The target is a CoA-binding protein from Eubacteriales.

Target sequence: MSSVTDFLDQRTLAVVGVSRSEKKFSHRLYKSLKKRGYNVFAVNPNTDSIDGEICYENLQSLPQKADGVVIVIPPDQTNKVVRDAVEAGVKHIWIQQGAESKEAIDFCTENQINVIHDQCVLMFAEPSFPHSFHRSILKVFGKLPK

Starting minibinder sequence: GDDDEEDAAQDARIERAYGRLAAIHARAFRRLVRAGASRRQLRRFLRYSRVYMDEFLDQQLDIRDYRQ

The two are predicted to dock like this:
């Protein structure tokens, strides 16, 4: 079973970095995962609510443990979130493309985390245009992650 | 300050990632040309590529701007 498939088979996800603004990518990502049937918690210390639902300050304040975490914040802030996730017992971490740092990836690997990086979660969780177009290109060149 | 330097570093990372993706799309385009794709098919490919690349850039800039 691929690392991507393992992540997508989880039920409860937390998205770190969700914006209140519906125009922002992180908001659309959050909404897309909810639409796909995941139980999704929004985490962002800068806002109290997203779409009328509670937005949590950090992973420690969640009302239940997340199975997986999607990180959508700048690389210089990702390291702390990854450490917090591992301390909270999270076993699946998706570091959204653009949010990666070498330190964060190495930490996940050293702690036996199922870490996905350099990929957009929506290419797999909501494979419609334009993600499906790009996915097809990657498939032709054998670059699709397992 | 520090924010300006980090923004410049992030911009450089975004530019490199954008370039890598554009190169992949260009390879796919050339493959279609060699396969004899029609002008309509090639124009559609370029249109789809532009939509994806624009959304990728928006995604990266949104992540960069998260700090504020």
């Amino acid at each position: 079973m691929s690392s991507v498939t393992d992540f997508l088979d989880q039920r409860t996800l937390a998205v770190v970095g969700v914006s209140r603004s519906e125009k922002k990518f992180s908001h659309r990502l959050y909404k897309s995962l909810k639409k796909r049937g995941y139980n999704v918690f929004a985490v962002n210390p800068n806002t109290d609510s997203i779409d009328g639902e509670i937005c949590y300050e950090n992973l420690q304040s969640l009302p239940q443990k997340a199975d997986g975490v999607v990180i959508v914040i700048p690389p210089d802030q990702t390291n702390k979130v990854v450490r917090d996730a591992v301390e909270a017992g999270v076993k699946h971490i998706w570091i959204q493309q653009g949010a990666e740092s070498k330190e964060a990836i190495d930490f996940c690997t050293e702690n036996q985390i199922n870490v996905i990086h350099d990929q957009c979660v929506l290419m797999f969780a909501e494979p419609s245009f334009p993600h499906s177009f790009h996915r097809s290109i990657l498939k032709v060149f054998g670059k699709l992650p397992k | 300050g520090d924010d300006d330097e980090e923004d410049a570093a992030q911009d450089a990372r975004i530019e490199r990632a954008y370039g890598r993706l554009a190169a992949i799309h260009a390879r796919a385009f050339r493959r279609l040309v060699r396969a004899g794709a029609s002008r309509r098919q090639l124009r559609r490919f370029l249109r789809y590529s532009r939509v994806y690349m624009d959304e990728f850039l928006d995604q990266q800039l949104d992540i960069r701007d998260y700090r504020q």

All structures and outcomes below are computed by a structural model and remain plausible but untested predictions.

H25W+Y52E is predicted to impair binding severely relative to the template, initially the starting design. Binder H25, in helix 1, lies against target F133 and I137 and hydrogen-bonds to H134, while Y52, in helix 2, covers target P130, H131 and H134. The mutant cannot be placed reliably. Added bulk or a charge on this largely nonpolar surface could be responsible.

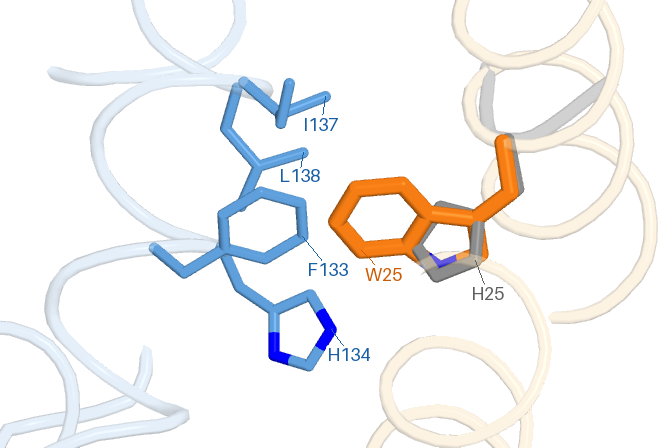
H25W beside target F133, H134, I137 and L138, with the old side chain gray, the new one orange and target residues blue. Throughout, dashed lines are the polar contacts of just the one model drawn; a bond that most other predictions lack is treated as absent in the text.

F56Q+Y66F underperforms in silico. In helix 2, F56 rests on target Q97, which glutamine only grazes. F66 keeps the tyrosine's contacts with target G17, N44, I73 and P74 but loses Q77 and the hydrogen bond to N44. Binder Q10 also loses its bond to the target G98 backbone.

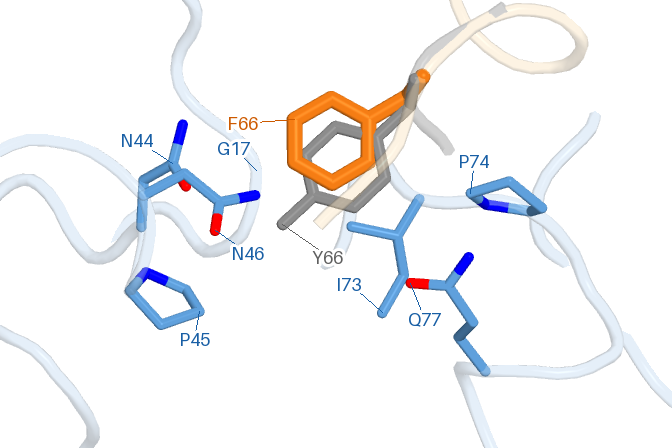
Y66F with target G17, N44, I73, P74 and Q77.

D62E+R64K leaves predicted affinity about level. The longer E62 gives up the salt bridge to target K24, keeps the hydrogen bond to the F25 backbone and adds bonds to S26, perhaps an even trade. Either residue at binder position 64 scarcely reaches target P74. Binder E55 gains a salt bridge to target R28.

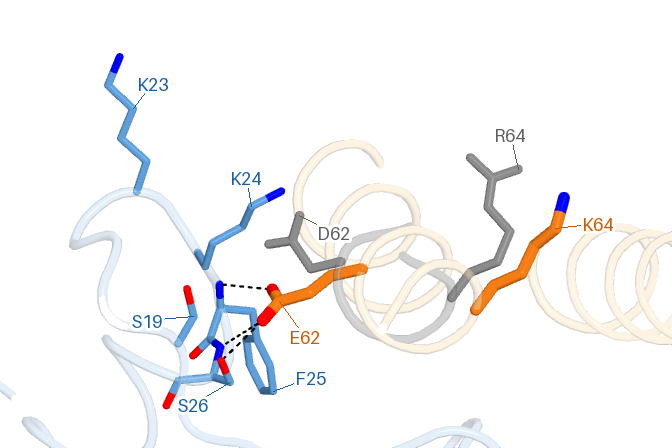
D62E+R64K near target K24, F25 and S26.

E55R+D62N is a far poorer predicted binder, with no dependable bound arrangement. In the template, E55 sits on target P130 and D62 pairs with target K24. Removing both acids and adding an arginine plausibly disfavors a surface that presents K24 and R28.

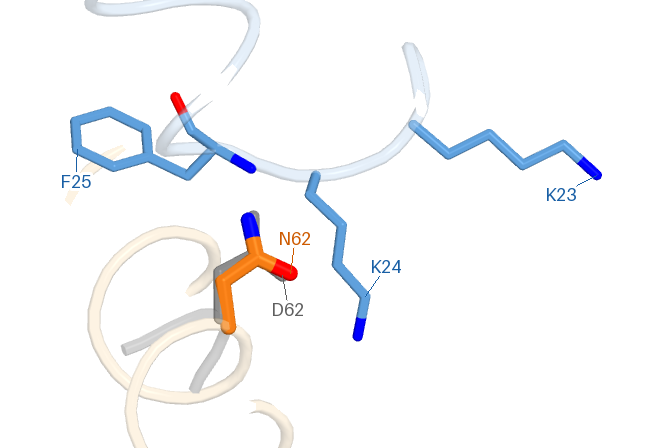
D62N with target K23, K24 and F25.

Y66F alone performs much like the template in silico. The hydrogen bond to target N44 and the Q77 contact again disappear, so the hydroxyl seems dispensable. This points to F56Q, alone or in combination, as the source of the earlier decline.

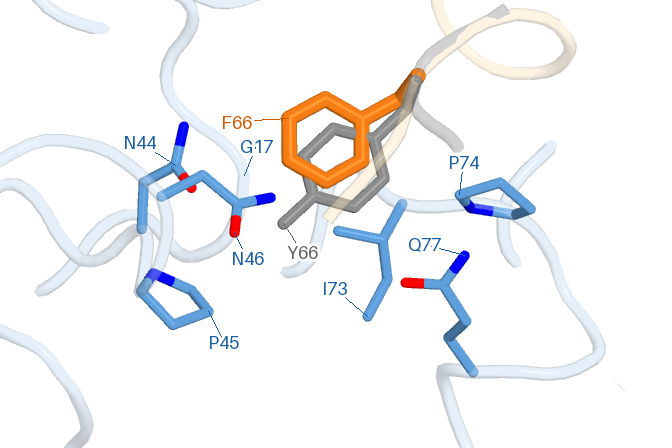
Y66F among target G17, N44, I73, P74 and Q77.

With Q59E, predicted affinity is essentially unchanged. This helix 2 residue still touches target F25 and hydrogen-bonds to Q96, and now also contacts and bonds to Q97. The extra bond may only offset the cost of stripping water from a carboxylate.

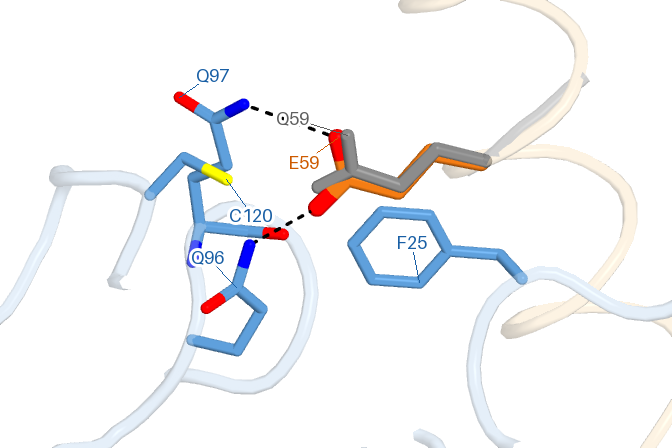
Q59E with target F25, Q96 and Q97.

Y48N+Q59E is predicted to improve binding and becomes the template. N48, in helix 2, meets target F129 and F133 as the tyrosine did, and E59 again bonds to target Q96 and Q97. Binder I63 and R67 gain contact with target P74, while Q10 leaves target P75 and G98. Since Q59E alone was neutral, Y48N or the pairing probably matters, although the contacts at 48 do not show why.

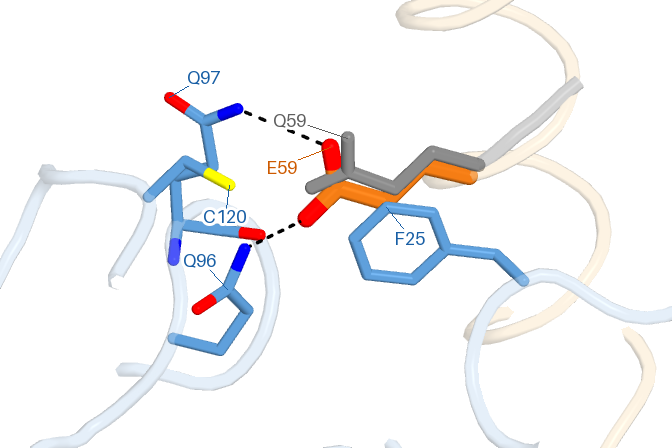
Q59E facing target F25, Q96, Q97 and C120.

Predicted affinity is lower for R31K+N48L. In helix 1, lysine touches target V140 where arginine touched F141, and L48 retains target F129 and F133. Binder R67 loses a salt bridge to target D76. That loss may contribute, but neither change can be singled out.

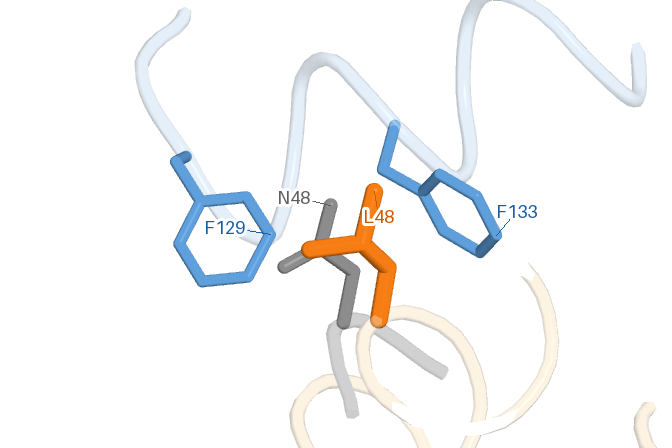
N48L against target F129 and F133.

Y66Q outperforms the template in silico and is carried forward. Glutamine gives up the bond to target N44 and the Q77 contact, stays against G17, I73 and P74, and hydrogen-bonds to the backbone of G17 and V72. Because phenylalanine brought no gain, an amide that satisfies these loop backbone groups seems to suit the site better than a ring. Elsewhere, binder E55 gains target F25 and H131, and D58 pairs with target R28, while D62 loses its K24 salt bridge and E6 leaves target D76.

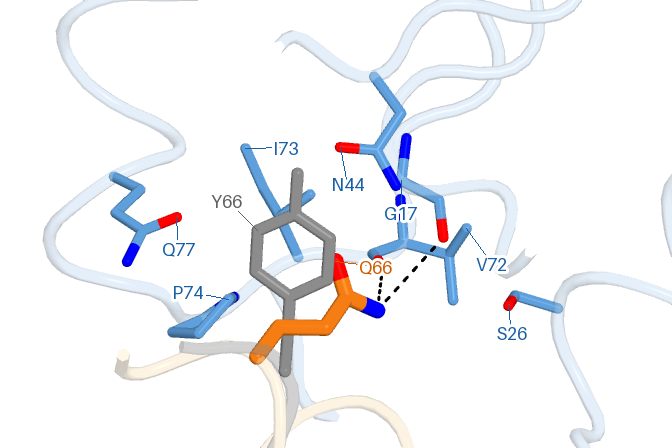
Y66Q with target G17, N44, V72, I73 and P74.

D62H+I63K sharply lowers predicted affinity, and no credible complex emerges. In the template, D62 hydrogen-bonds to target F25 and S26, while I63 nestles against target V72, I73, P74 and G98. Lysine would bring charge into that nonpolar patch and histidine might disturb the bonds, so either could be costly.

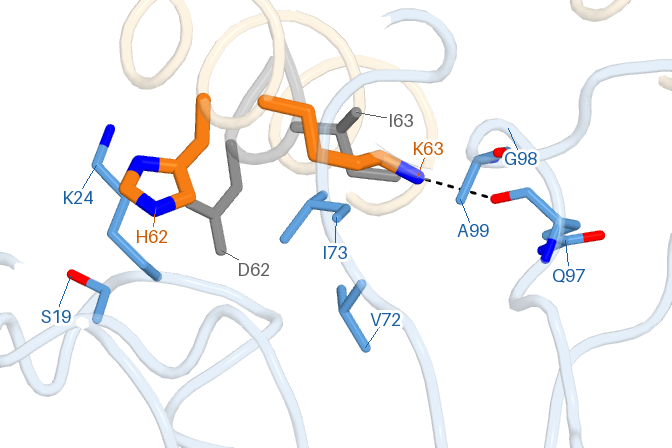
D62H+I63K near target K24, V72, I73 and G98.

H25D+D62Q also underperforms by a wide margin in silico, leaving its placement uncertain. Aspartate puts a charge where histidine met target F133, I137 and H134, and glutamine replaces the acid bonded to target F25 and S26. Both mutants altering binder H25 fare badly, though each carries a second change.

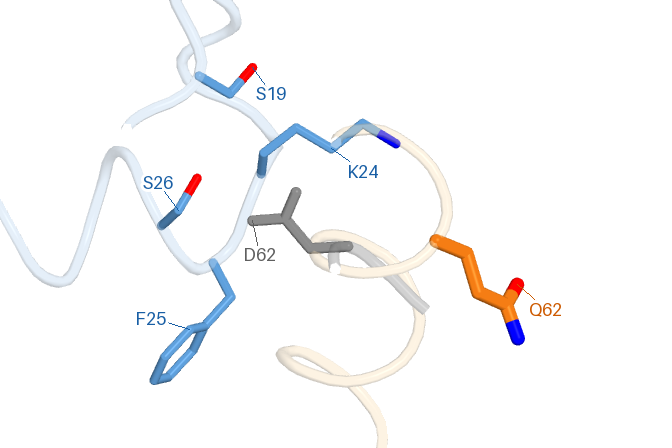
D62Q, laid onto the template's pose, with target S19, K24, F25 and S26.

F45Y+E59R is predicted to impair binding strongly. Y45, in helix 2, keeps target F133 and I137 but brings a hydroxyl to a hydrophobic surface. R59 reaches target C120 and still bonds to Q97, but no longer to Q96. Binder E55 loses target F25 and H131, and the bridge from D58 to target R28 breaks, suggesting a disturbed fit along helix 2.

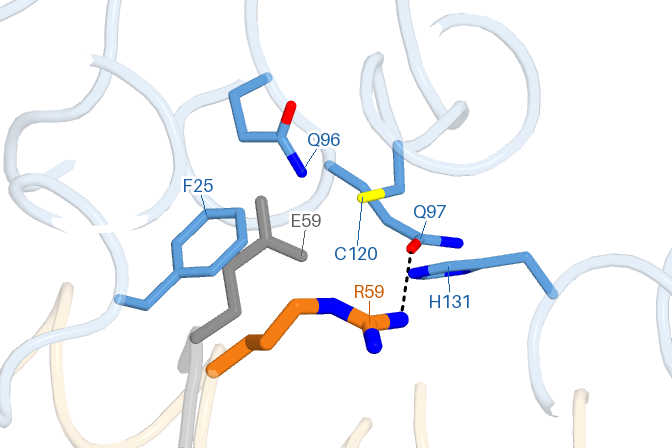
E59R with target F25, Q96, Q97 and C120.

N48F+E59L is neither a better nor a poorer predicted binder. F48 occupies the same spot on target F129 and F133, and L59 lies against target F25 and Q96 without hydrogen bonds. Binder E55 bonds to target H131 but leaves P130, and I24 loses target L138 and F141. Nonpolar packing at 59 may substitute for the bonds, or the two changes may cancel.

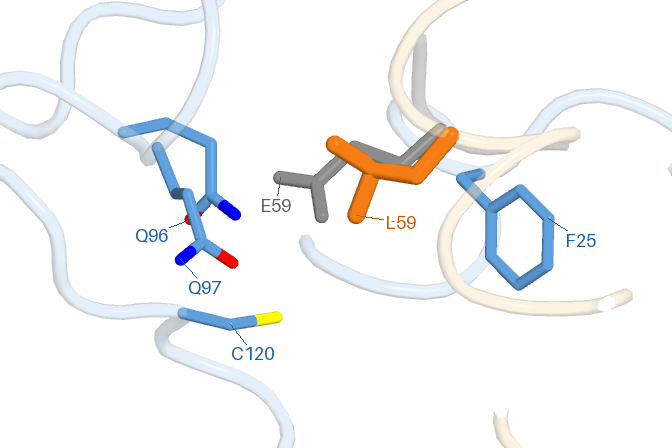
E59L with target F25, Q96 and Q97.

Predicted affinity is higher for L21V+V33A, which becomes the template. Both positions lie in helix 1: residue 21 only brushes target H134 before and after, and residue 33 has no lasting target contact. Binder Q66 loses contact with target I73. The contacts do not explain the gain.

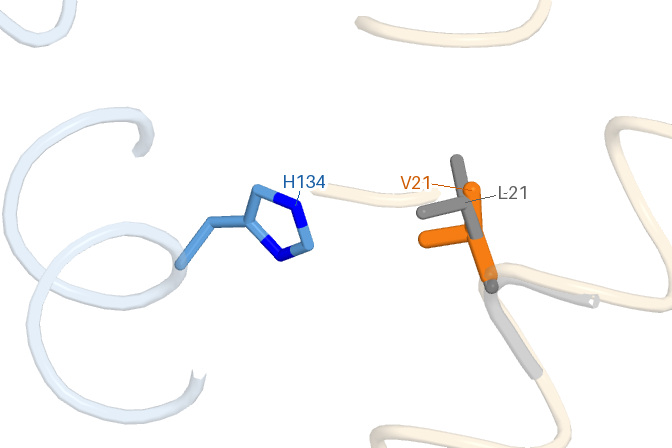
L21V near target H134.

D62N alone has no clear effect on predicted binding. Asparagine keeps target K24 and the hydrogen bonds to S26, and it rests on F25 instead of bonding to its backbone. Charge at 62 thus seems unnecessary here, which implicates E55R in the earlier E55R+D62N result, albeit on a different template.

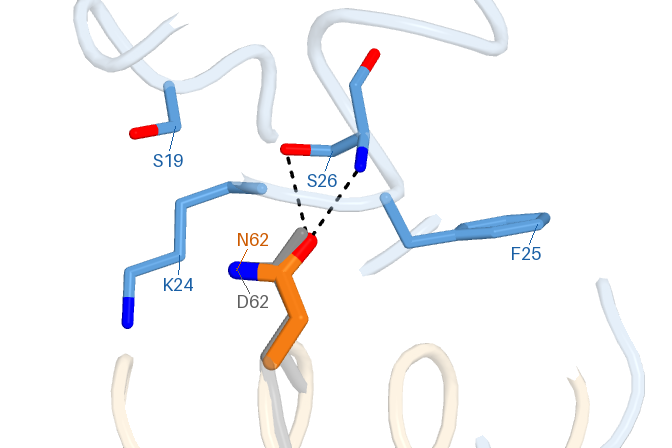
D62N with target S19, K24, F25 and S26.

I24S is a poorer predicted binder. Isoleucine in helix 1 packs against target L138 and F141, whereas the small, polar serine makes only glancing contact with target H134, I137 and F141. Lost hydrophobic packing is the likely cause.

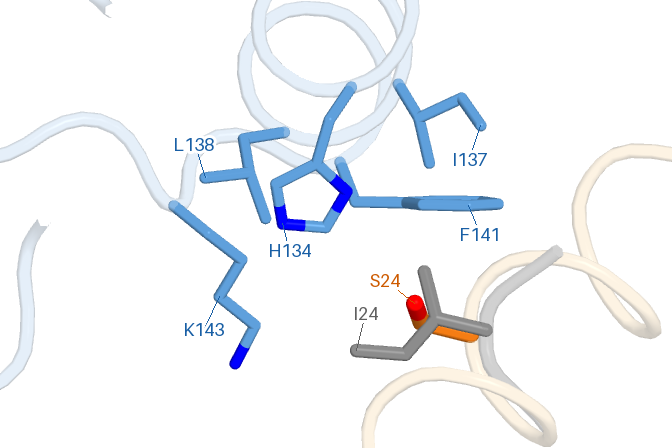
I24S with target H134, I137, L138 and F141.

The best design carries L21V+V33A+Y48N+Q59E+Y66Q and far outperforms the starting design in silico.

Its sequence: GDDDEEDAAQDARIERAYGRVAAIHARAFRRLARAGASRRQLRRFLRNSRVYMDEFLDEQLDIRDQRQ

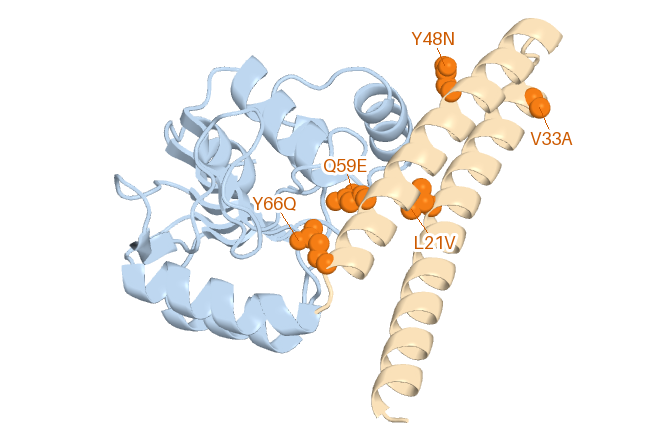
The final complex, with the target pale blue, the binder pale orange and side chains that differ from the start as orange spheres.

The predictions favor a binder that covers two regions of this target. The hydrophobic stretch from target F129 to F141 is met by binder I24, H25, A28, F45 and Y52. Position 24 prefers a sizable nonpolar side chain to serine, and the rings at 25, 45 and 52 are best kept, although they were changed only in pairs. Asparagine suffices at 48.

In the second region, the predictions favor an amide at binder 66 for the target G17 and V72 backbone, nonpolar I63 against target V72 to P74, and probably F56 on target Q97. Acids at binder 55, 58, 65 and 67's neighborhood complement the local charges: E55 and D58 pair with target R28, D65 with target K24, and the basic R67 with target D76. Position 62 accepts aspartate, glutamate or asparagine, each able to hydrogen-bond to target S26, and 59 tolerates glutamine, glutamate or, alongside N48F, leucine. Positive charge at binder 55, 59 or 63 and acids at 25 or 52 are best avoided, since each appears only in double mutants with much lower predicted affinity.